The binder covers a surface of the target, a DUF4145 domain-containing protein, where a few strands bearing serines and a tryptophan lie between an acidic, leucine-containing stretch and several loops. The binder is a helical miniprotein of 63 residues. Every structure and outcome here comes from computation, and none from an assay.

Target sequence: MLFNREIFERLAGPFNDWPIVLCPECAAIALEPDIKEFESYASISARGMLDSDLKEGYFYGELKCPRLSCGNRYVVTGSWSIEWGPASIQGTEDDPYLRGYLVTHILPPLPLMKLPEAVPPQLRAIIESASATLFSDTSATANRIRSAIDCMLTHKKIARFSRNSRRPLTTHRRIEIFEEKNASAAKQLMAMKWIGNVGSHEVEQLPFSWLLDGIEHFSRAIELIYDPHEKMLAARAEKINKRGRRLRPTEKNLLR

Starting binder: MADHLTPLEELKVALFIARYLRRRRDADGPDEAFQAHLMKKYKITEEELQEYTEATKAAMRAQ

Modelled complex:
């Protein structure tokens, strides 16, 4: 699986304690947060009128790999507000309130998924940039992934324009055409396309969990199209199916 | 609506609900922990909390 959904679910928040996230570069140790916080001007100005449990603010800082040989780091920003904890539900504890952190930006963006080397540079760049708005604007992220789908379809020689009218073909139509080349991948791309359409037509933002569902489907399409193992399996299956009843045990090297 | 709440308390309930709805990542409604917190804090029933929630949603849509 190219996409590790759990990391993004943990970082999305709201969370009370910084989640454990392995360094994307070395994968050997968790990133360490070094975060500064401040209350918003609006929250400070309202202190005399509103209770302390309506406080809110912002944070900024970095996530850094503590391995000296790695040293990878990310700038992170977001907001916090007062939330309730287990003590607040019971109503009997000294500190019933916790801060809930929401990450909005991470720079450079966390790798959205592990990309096979066969992914062309333009497509790679679009996919890598989609992570930049992952936490701040789910609909924008989905639109960036739609652009990645169109880029991929162009790389696979699927027409961008109707031959007769010179009008741009819809992504939907281009995926339908691509289905003749790779039905399994086309199914995955169509699922992402429909999820992205929800974000384009709604007044509210595309739900984060739905975006992650779409990214799982998109990442599966990437595997089916660009992963060397998937290509080997597809080629082997094609050889087997082309032989059919003519397949003989003496052709052992054919199935390698 | 709860008879025992002052106008300021009603405003605070609405502000809690509005902030919660703005900060959630998914379209789900208020969870049990949030509901329990407000019901306990303001001594209101589940029905009363639901009334405040619907009024707050309506106010947010009107903006």
């Amino acid at each position: 699986m190219l996409f590790n959904r759990e990391i993004f679910e943990r970082l999305a928040g709201p969370f009370n304690d910084w989640p454990i996230v392995l360094c994307p570069e070395c994968a050997a140790i968790a990133l360490e947060p070094d975060i500064k916080e401040f209350e918003s001007y609006a929250s400070i100005s309202a202190r005399g009128m509103l209770d302390s449990d309506l406080k809110e603010g912002y944070f900024y800082g970095e996530l850094k790999c503590p391995r000296l040989s790695c040293g990878n780091r990310y700038v992170v920003t977001g907001s916090w507000s007062i939330e309730w904890g287990p003590a607040s539900i019971q109503g009997t504890e000294d500190d019933p309130y916790l801060r809930g952190y929401l990450v909005t930006h991470i720079l450079p963006p966390l790798p959205l998924m592990k990309l096979p080397e066969a992914v062309p540079p333009q497509l790679r760049a679009i996919i890598e940039s989609a992570s930049a708005t992952l936490f701040s604007d789910t609909s924008a992220t989905a639109n960036r992934i739609r652009s990645a789908i169109d880029c991929m379809l162009t790389h696979k020689k699927i027409a961008r324009f109707s031959r007769n009218s010179r009008r741009p073909l819809t992504t939907h139509r281009r995926i339908e055409i691509f289905e003749e080349k790779n039905a399994s991948a086309a199914k995955q791309l169509m699922a992402m396309k429909w999820i992205g359409n929800v974000g384009s037509h709604e007044v509210e933002q595309l739900p984060f969990s739905w975006l992650l569902d779409g990214i799982e489907h998109f990442s599966r399409a990437i595997e089916l199209i660009y992963d060397p193992h998937e290509k080997m399996l597809a080629a082997r299956a094609e050889k087997i199916n082309k032989r059919g009843r003519r397949l003989r045990p003496t052709e052992k090297n054919l199935l390698r | 609506m709860a008879d025992h709440l002052t106008p300021l308390e009603e405003l605070k309930v609405a502000l809690f609900i509005a902030r919660y709805l703005r900060r959630r990542r998914d379209a789900d409604g208020p969870d049990e922990a949030f509901q329990a917190h407000l019901m306990k804090k303001y001594k209101i029933t589940e029905e009363e909390l639901q009334e405040y929630t619907e009024a707050t949603k309506a106010a947010m849509r009107a903006q």

At the start, the binder's first helix runs from target L50 and D51 to the strand carrying target S79 and S81. The following loop reaches target F208 and S209, and the second helix lies against target W84. All replacements are in the binder, and each mutant is made from, and compared with, the best design so far.

The mutant L8->Y/F34->M alters both helices. L8 in the first only grazes target M49, while F34 in the second rests against target W84. The predicted binding verdict: worsened. The mutant cannot be placed reliably on the target, so its contacts are unknown. Losing an aromatic partner for the tryptophan is a plausible cause, but the two replacements cannot be separated.

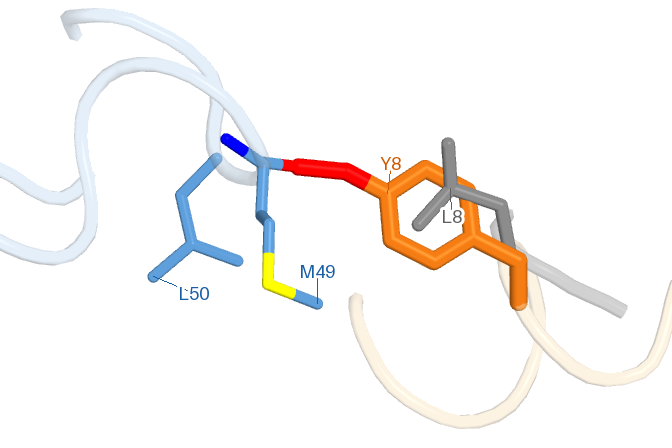
L8->Y beside target M49 and L50, with the old side chain gray, the new one orange and target residues blue. Only one of the repeated predictions is pictured each time, with dashes for its possible hydrogen bonds; only those that persist from model to model count as bonds in the text.

In R23->A/F34->L/K41->M, three contacting residues change. R23, in the first helix, hydrogen-bonds to target S79, S81 and the G100 backbone and lies against target W80 and L102. F34 meets target W84, and K41 forms a salt bridge with target D53. The computed binding call is greatly weakened relative to the best design so far. No dependable pose emerges. Alanine and methionine cannot supply those polar side-chain bonds, which probably contributes.

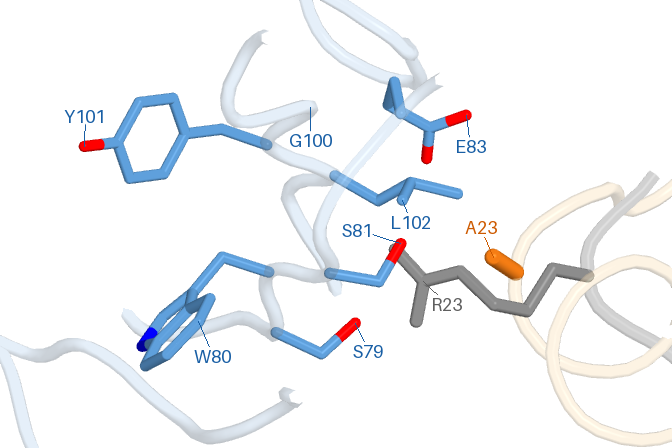
R23->A among target S79, W80, S81, G100 and L102.

R25->G/D26->F/D31->M rewrites the loop between the helices. R25 hydrogen-bonds to the backbone of target A12, V103 and F135, D26 bonds to target F208 and S209, and D31 has no lasting contact. Looking at this mutant, the predicted verdict is strongly unfavorable. Its position on the target is uncertain. The loop may lose its polar anchors, and glycine may also loosen it.

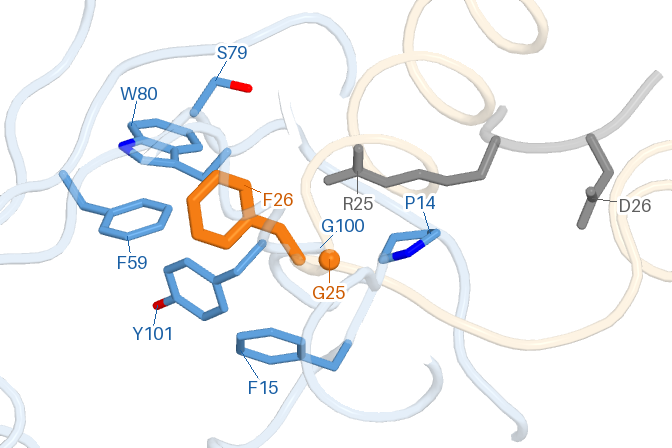
R25->G/D26->F laid onto the earlier design's pose, near target P14, F15, W80 and Y101.

F16->W enlarges a first-helix ring that sits against target D53 and L54. This variant is predicted to engage the target about as strongly as the starting design, which is retained. Tryptophan keeps both contacts and adds target Y97, while binder R19 gains a salt bridge to target E56 and loses a bond to the target D53 backbone. The site appears to have room for a larger ring without rewarding it.

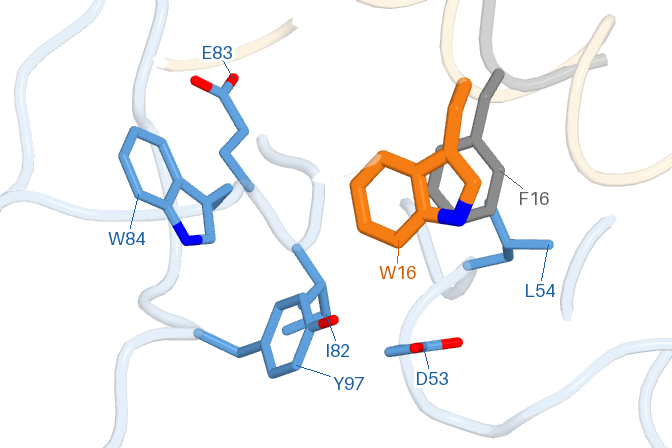
F16->W with target D53, L54, W84 and Y97.

H37->Y replaces a second-helix histidine that leans on target W84. Against the target, it makes for a better predicted binder, and it is carried forward. Tyrosine keeps that contact, reaches target I89 and hydrogen-bonds to target D53. The longer side chain probably suits this mixed site because its ring covers nonpolar surface while its hydroxyl meets a carboxylate.

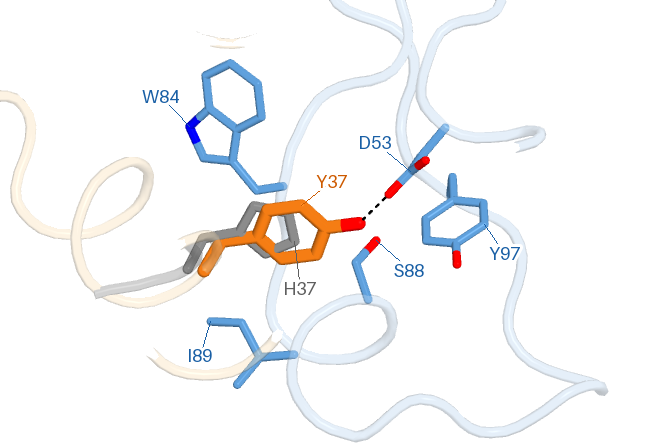
H37->Y with target D53, W84, I89 and Y97.

F16->P removes the ring that now touches target D53, L54 and W84. The modelled binding verdict: much worsened. Proline still meets target L54 and W84 but loses D53, and binder K12 comes away from target L54. Proline lacks the backbone hydrogen that a helix needs, so strain in the first helix probably compounds the smaller contact surface.

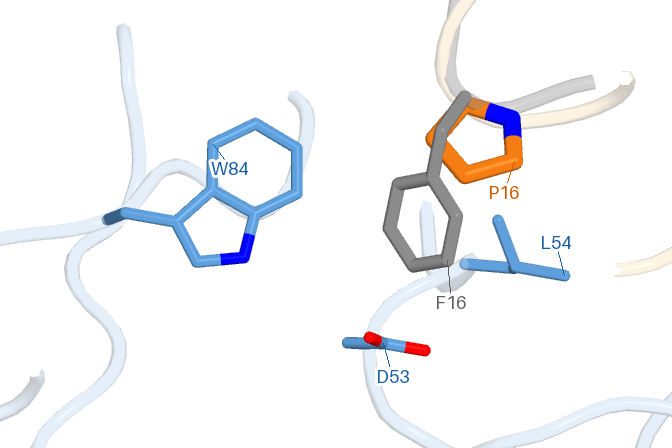
F16->P beside target D53, L54 and W84.

R19->Q/R23->F exchanges two first-helix arginines. R19 hydrogen-bonds to the backbone of target D53, L54 and K55, and R23 to target S79, S81 and G100. The predicted call is sharply weakened binding relative to the best design so far. Glutamine keeps only the bond to target K55, while phenylalanine lies on the strands without hydrogen bonding. The binder shifts, and its K12 loses a salt bridge to target D51. Bulk alone seems a poor substitute for the arginines' many hydrogen-bond donors.

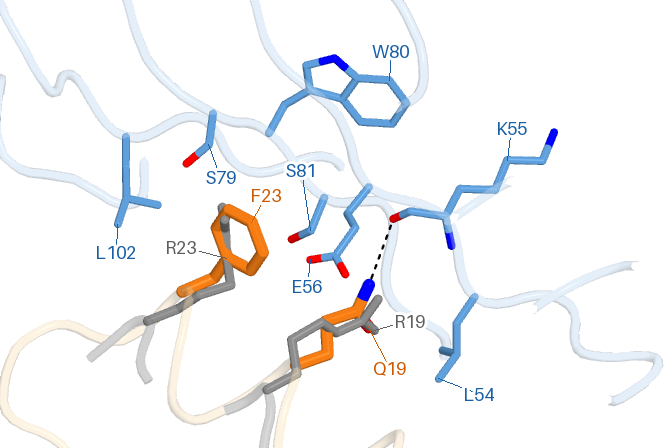
R19->Q/R23->F with target L54, K55, E56, S79, S81 and L102.

In R24->H/D26->Y/A33->E, loop residue R24 has no steady partner, D26 bonds to target F208 and S209, and second-helix A33 brushes target W84. Looking at the three together, the computed verdict is unfavorable. Histidine finds no partner either, tyrosine rests on target F208 without the aspartate's bonds, and glutamate touches target P86. Binder R25 also lets go of target A12 and L102. A looser loop may be responsible, though no single replacement can be blamed.

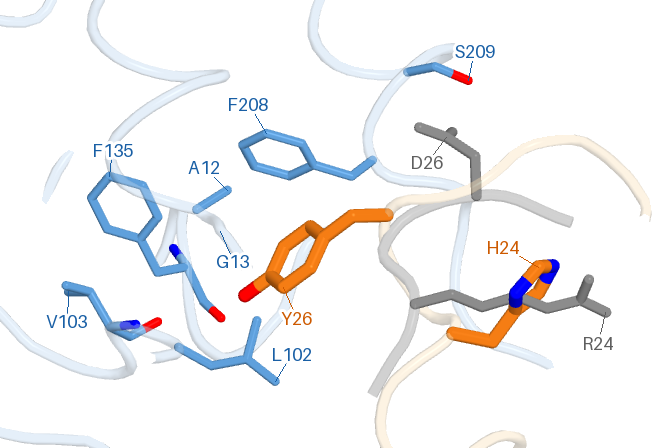
R24->H/D26->Y near target A12, L102, F208 and S209.

Y20->L shortens a first-helix residue that lies against target W84. The variant is expected to engage the target less strongly than the best design so far. Leucine makes no lasting contact, and binder Y37 trades target I89 for Y97. The aromatic ring probably helps enclose the target tryptophan from a distance that leucine cannot span.

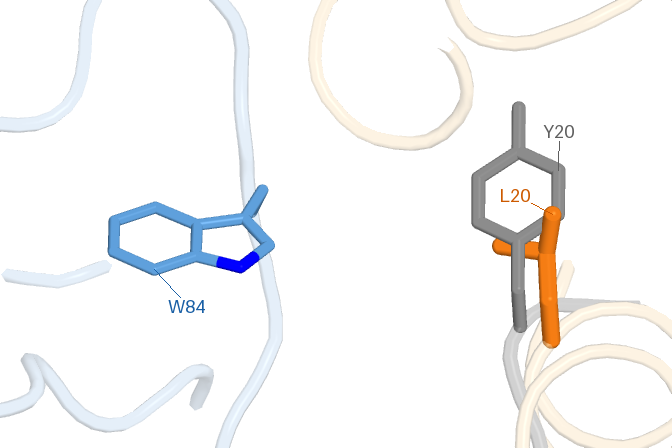
Y20->L beside target W84.

A33->E/Y37->H changes two second-helix residues: A33 grazes target W84, and Y37 bonds to target D53 while touching target W84 and I89. Against the target, the pair makes for a far worse binder in the prediction. Glutamate only skims the surface. Histidine keeps target W84 and bonds to target Y97 in place of D53. This fits the earlier benefit of tyrosine, although the glutamate may share in the loss.

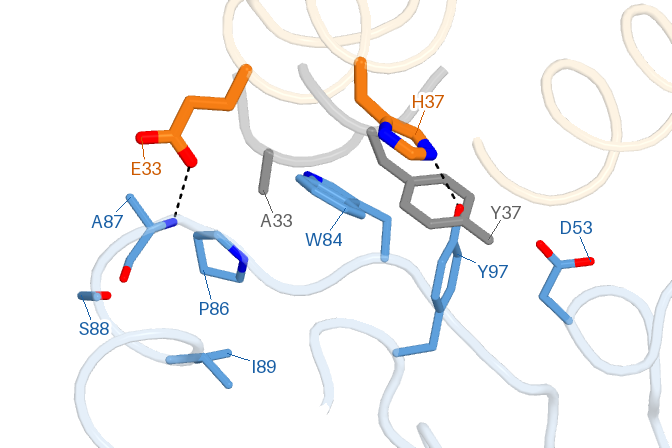
A33->E/Y37->H with target D53, W84, P86, I89 and Y97.

R23->N/R25->L replaces the arginine bonded to target S79, S81 and G100, along with the loop arginine bonded to the backbone of target A12, V103 and F135. The predicted binding verdict: greatly worsened. Asparagine keeps a bond to target S81 and contact with target L102, and leucine merely rests on target F208. New salt bridges from binder R22 and R24 to target E56 and E83 apparently cannot make up for the missing hydrogen bonds.

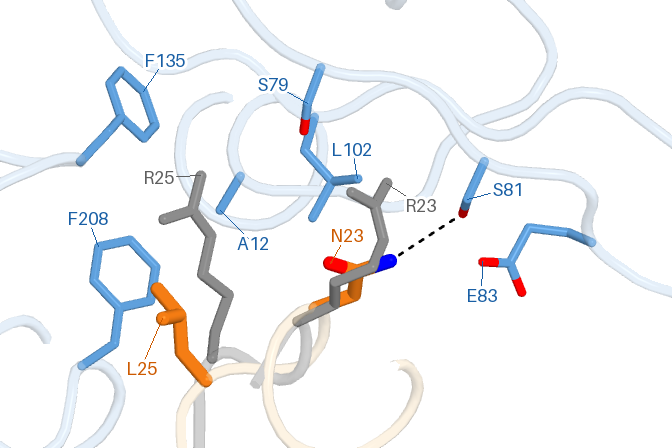
R23->N/R25->L with target A12, S79, S81, L102, F135 and F208.

R25->V/Y37->Q/Y42->R removes the same loop arginine, the tyrosine spanning target D53 and W84, and a second-helix tyrosine that just reaches target D51. The computed call is much weaker binding than for the best design so far. With no trustworthy pose, the new contacts cannot be described. Disturbing the loop and the second helix together may leave too little to hold the binder in place.

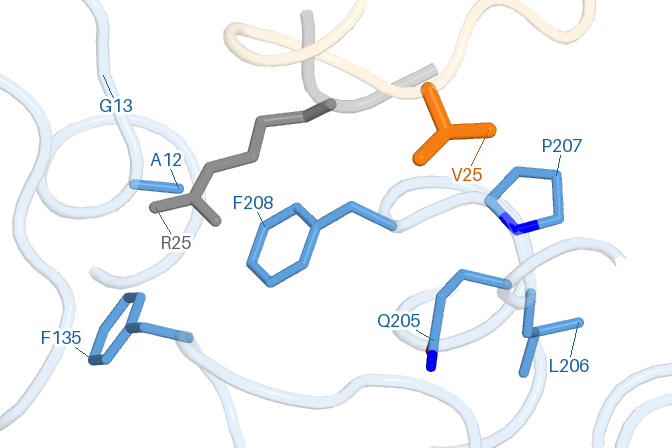
R25->V near target A12, G13, F135, P207 and F208.

In K12->N/D26->Y, first-helix K12 has a salt bridge to target D51 and touches target L50 and L54, while D26 bonds to target F208 and S209. Looking at this pair, the predicted verdict is favorable, and both replacements are carried forward. Asparagine hydrogen-bonds to the target D51 backbone, whereas tyrosine makes only glancing contacts. Binder L15 and F16 gain contacts with target L54 and D51, and binder R23 adds a salt bridge to target E83. Closer seating of the first helix is a plausible reason, though asparagine is not tested alone.

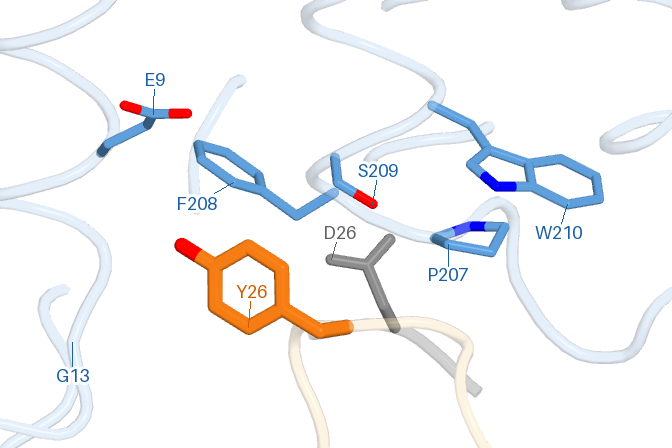
D26->Y near target E9, G13, F208 and S209.

F34->N puts a small polar side chain where a second-helix ring meets target W84. The variant is predicted to engage the target far less strongly than the best design so far. Asparagine still touches that tryptophan and hydrogen-bonds to its backbone and to target E83, but binder N12 and F16 lose hold of target D51. The new bonds, which compete with water, probably cannot repay the loss of a broad nonpolar contact.

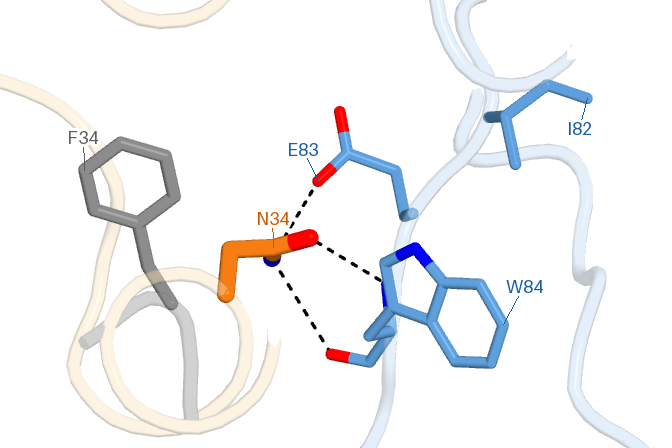
F34->N with target I82, E83 and W84.

R24->H/Y26->D/Q35->R changes residues with little contact: R24 and second-helix Q35 have no steady partner, and Y26 skims target F208 and S209. Against the target, it makes for a better predicted binder, and all three replacements are kept. Histidine rests on target P14 and hydrogen-bonds to target E83, and aspartate again bonds to the backbone of target F208 and S209. Binder R35 finds no partner, and binder R25 loses target A12. The new loop bonds may explain the gain. Histidine has no partner in the earlier mutant containing it, so its role seems to depend on the surrounding sequence.

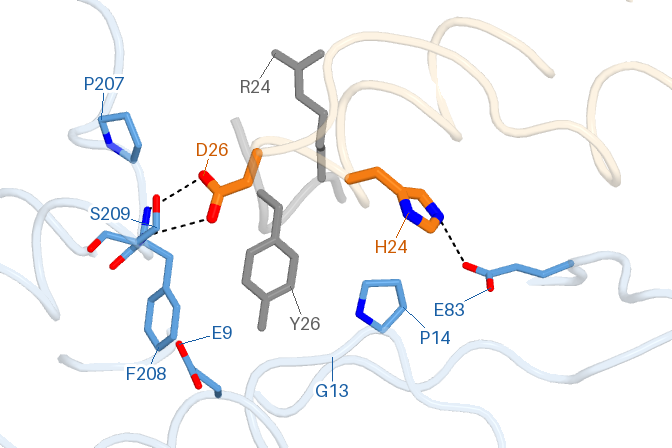
R24->H/Y26->D with target P14, E83, F208 and S209.

V13->L/K43->D alters a first-helix residue and a loop residue beyond the second helix, neither in steady contact with the target. The modelled binding verdict: about steady, and the mutant is not adopted. The new side chains also find no partner, which likely explains the small effect, although hydrogen bonds from binder D26 to target F208 and from binder Y42 to target D51 disappear.

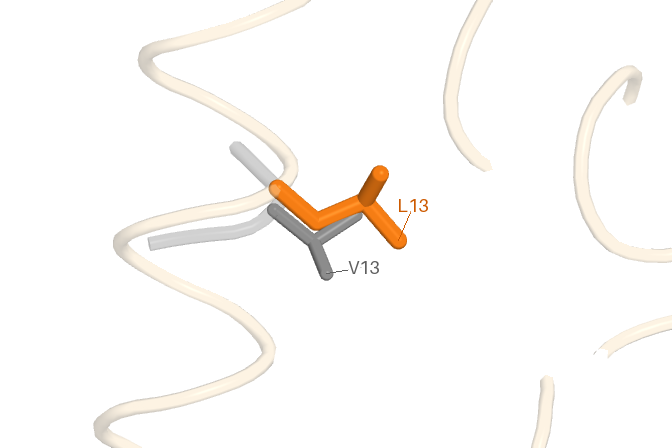
V13->L, with no target residue close enough to be drawn.

L8->M/R19->E/R23->Y lies wholly in the first helix. L8 brushes target M49 and L50, R19 bonds to the backbone of target D53, L54, K55 and I82, and R23 bonds to target S79, S81 and G100. The predicted call is severely weakened binding relative to the best design so far. No reliable pose is found. Glutamate cannot donate the arginine's hydrogen bonds and would bring negative charge to an acidic patch, a likely cost on top of losing R23.

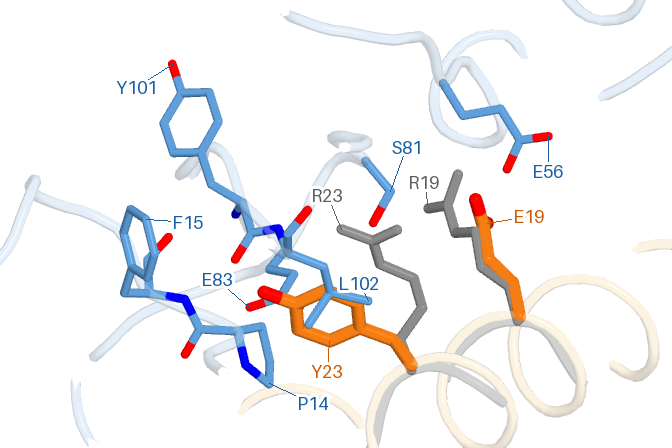
R19->E/R23->Y laid onto the earlier design's pose, near target E56, S81, E83 and L102.

The best design overall carries K12->N/R24->H/Q35->R/H37->Y, with D26 restored. It is predicted to bind far better than the start, and its interface is modelled with confidence.

Final binder: MADHLTPLEELNVALFIARYLRRHRDADGPDEAFRAYLMKKYKITEEELQEYTEATKAAMRAQ

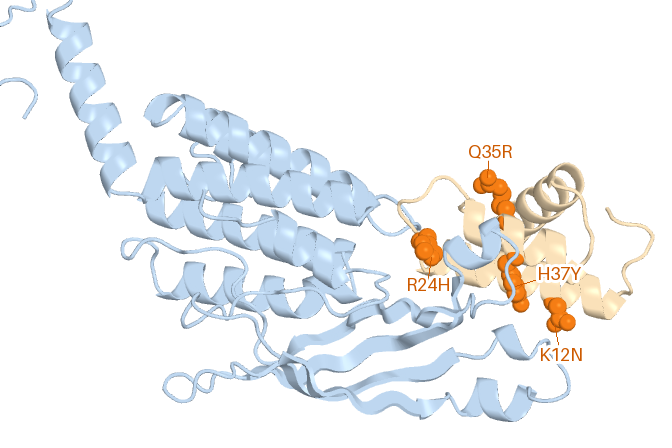
The whole final complex, target pale blue and binder pale orange, with side chains that differ from the start as orange spheres.

The predictions favor a binder with arginines at 19 and 23, donating hydrogen bonds to the target backbone around D53 to K55 and to target S79 and S81. Around target W84 they favor aromatic binder residues: F34, phenylalanine or tryptophan at 16, and Y37, whose hydroxyl also reaches target D53. Tyrosine is preferred to leucine at binder position 20, although it is not a steady contact in the final complex. The acidic patch at target D51 and D53 is met by binder N12, K41 and Y42. In the binder's loop, H24 and D26 offer hydrogen bonds to target E83 and the target F208 and S209 backbone, though their support, like that for N12, comes only from combined replacements.

The predictions argue against proline at binder position 16, a small polar residue at 34, and giving up the arginines at 19 and 23. Binder R25 also deserves caution: it is not among the final steady contacts, but every mutant replacing it, always alongside other changes, is predicted to bind far worse.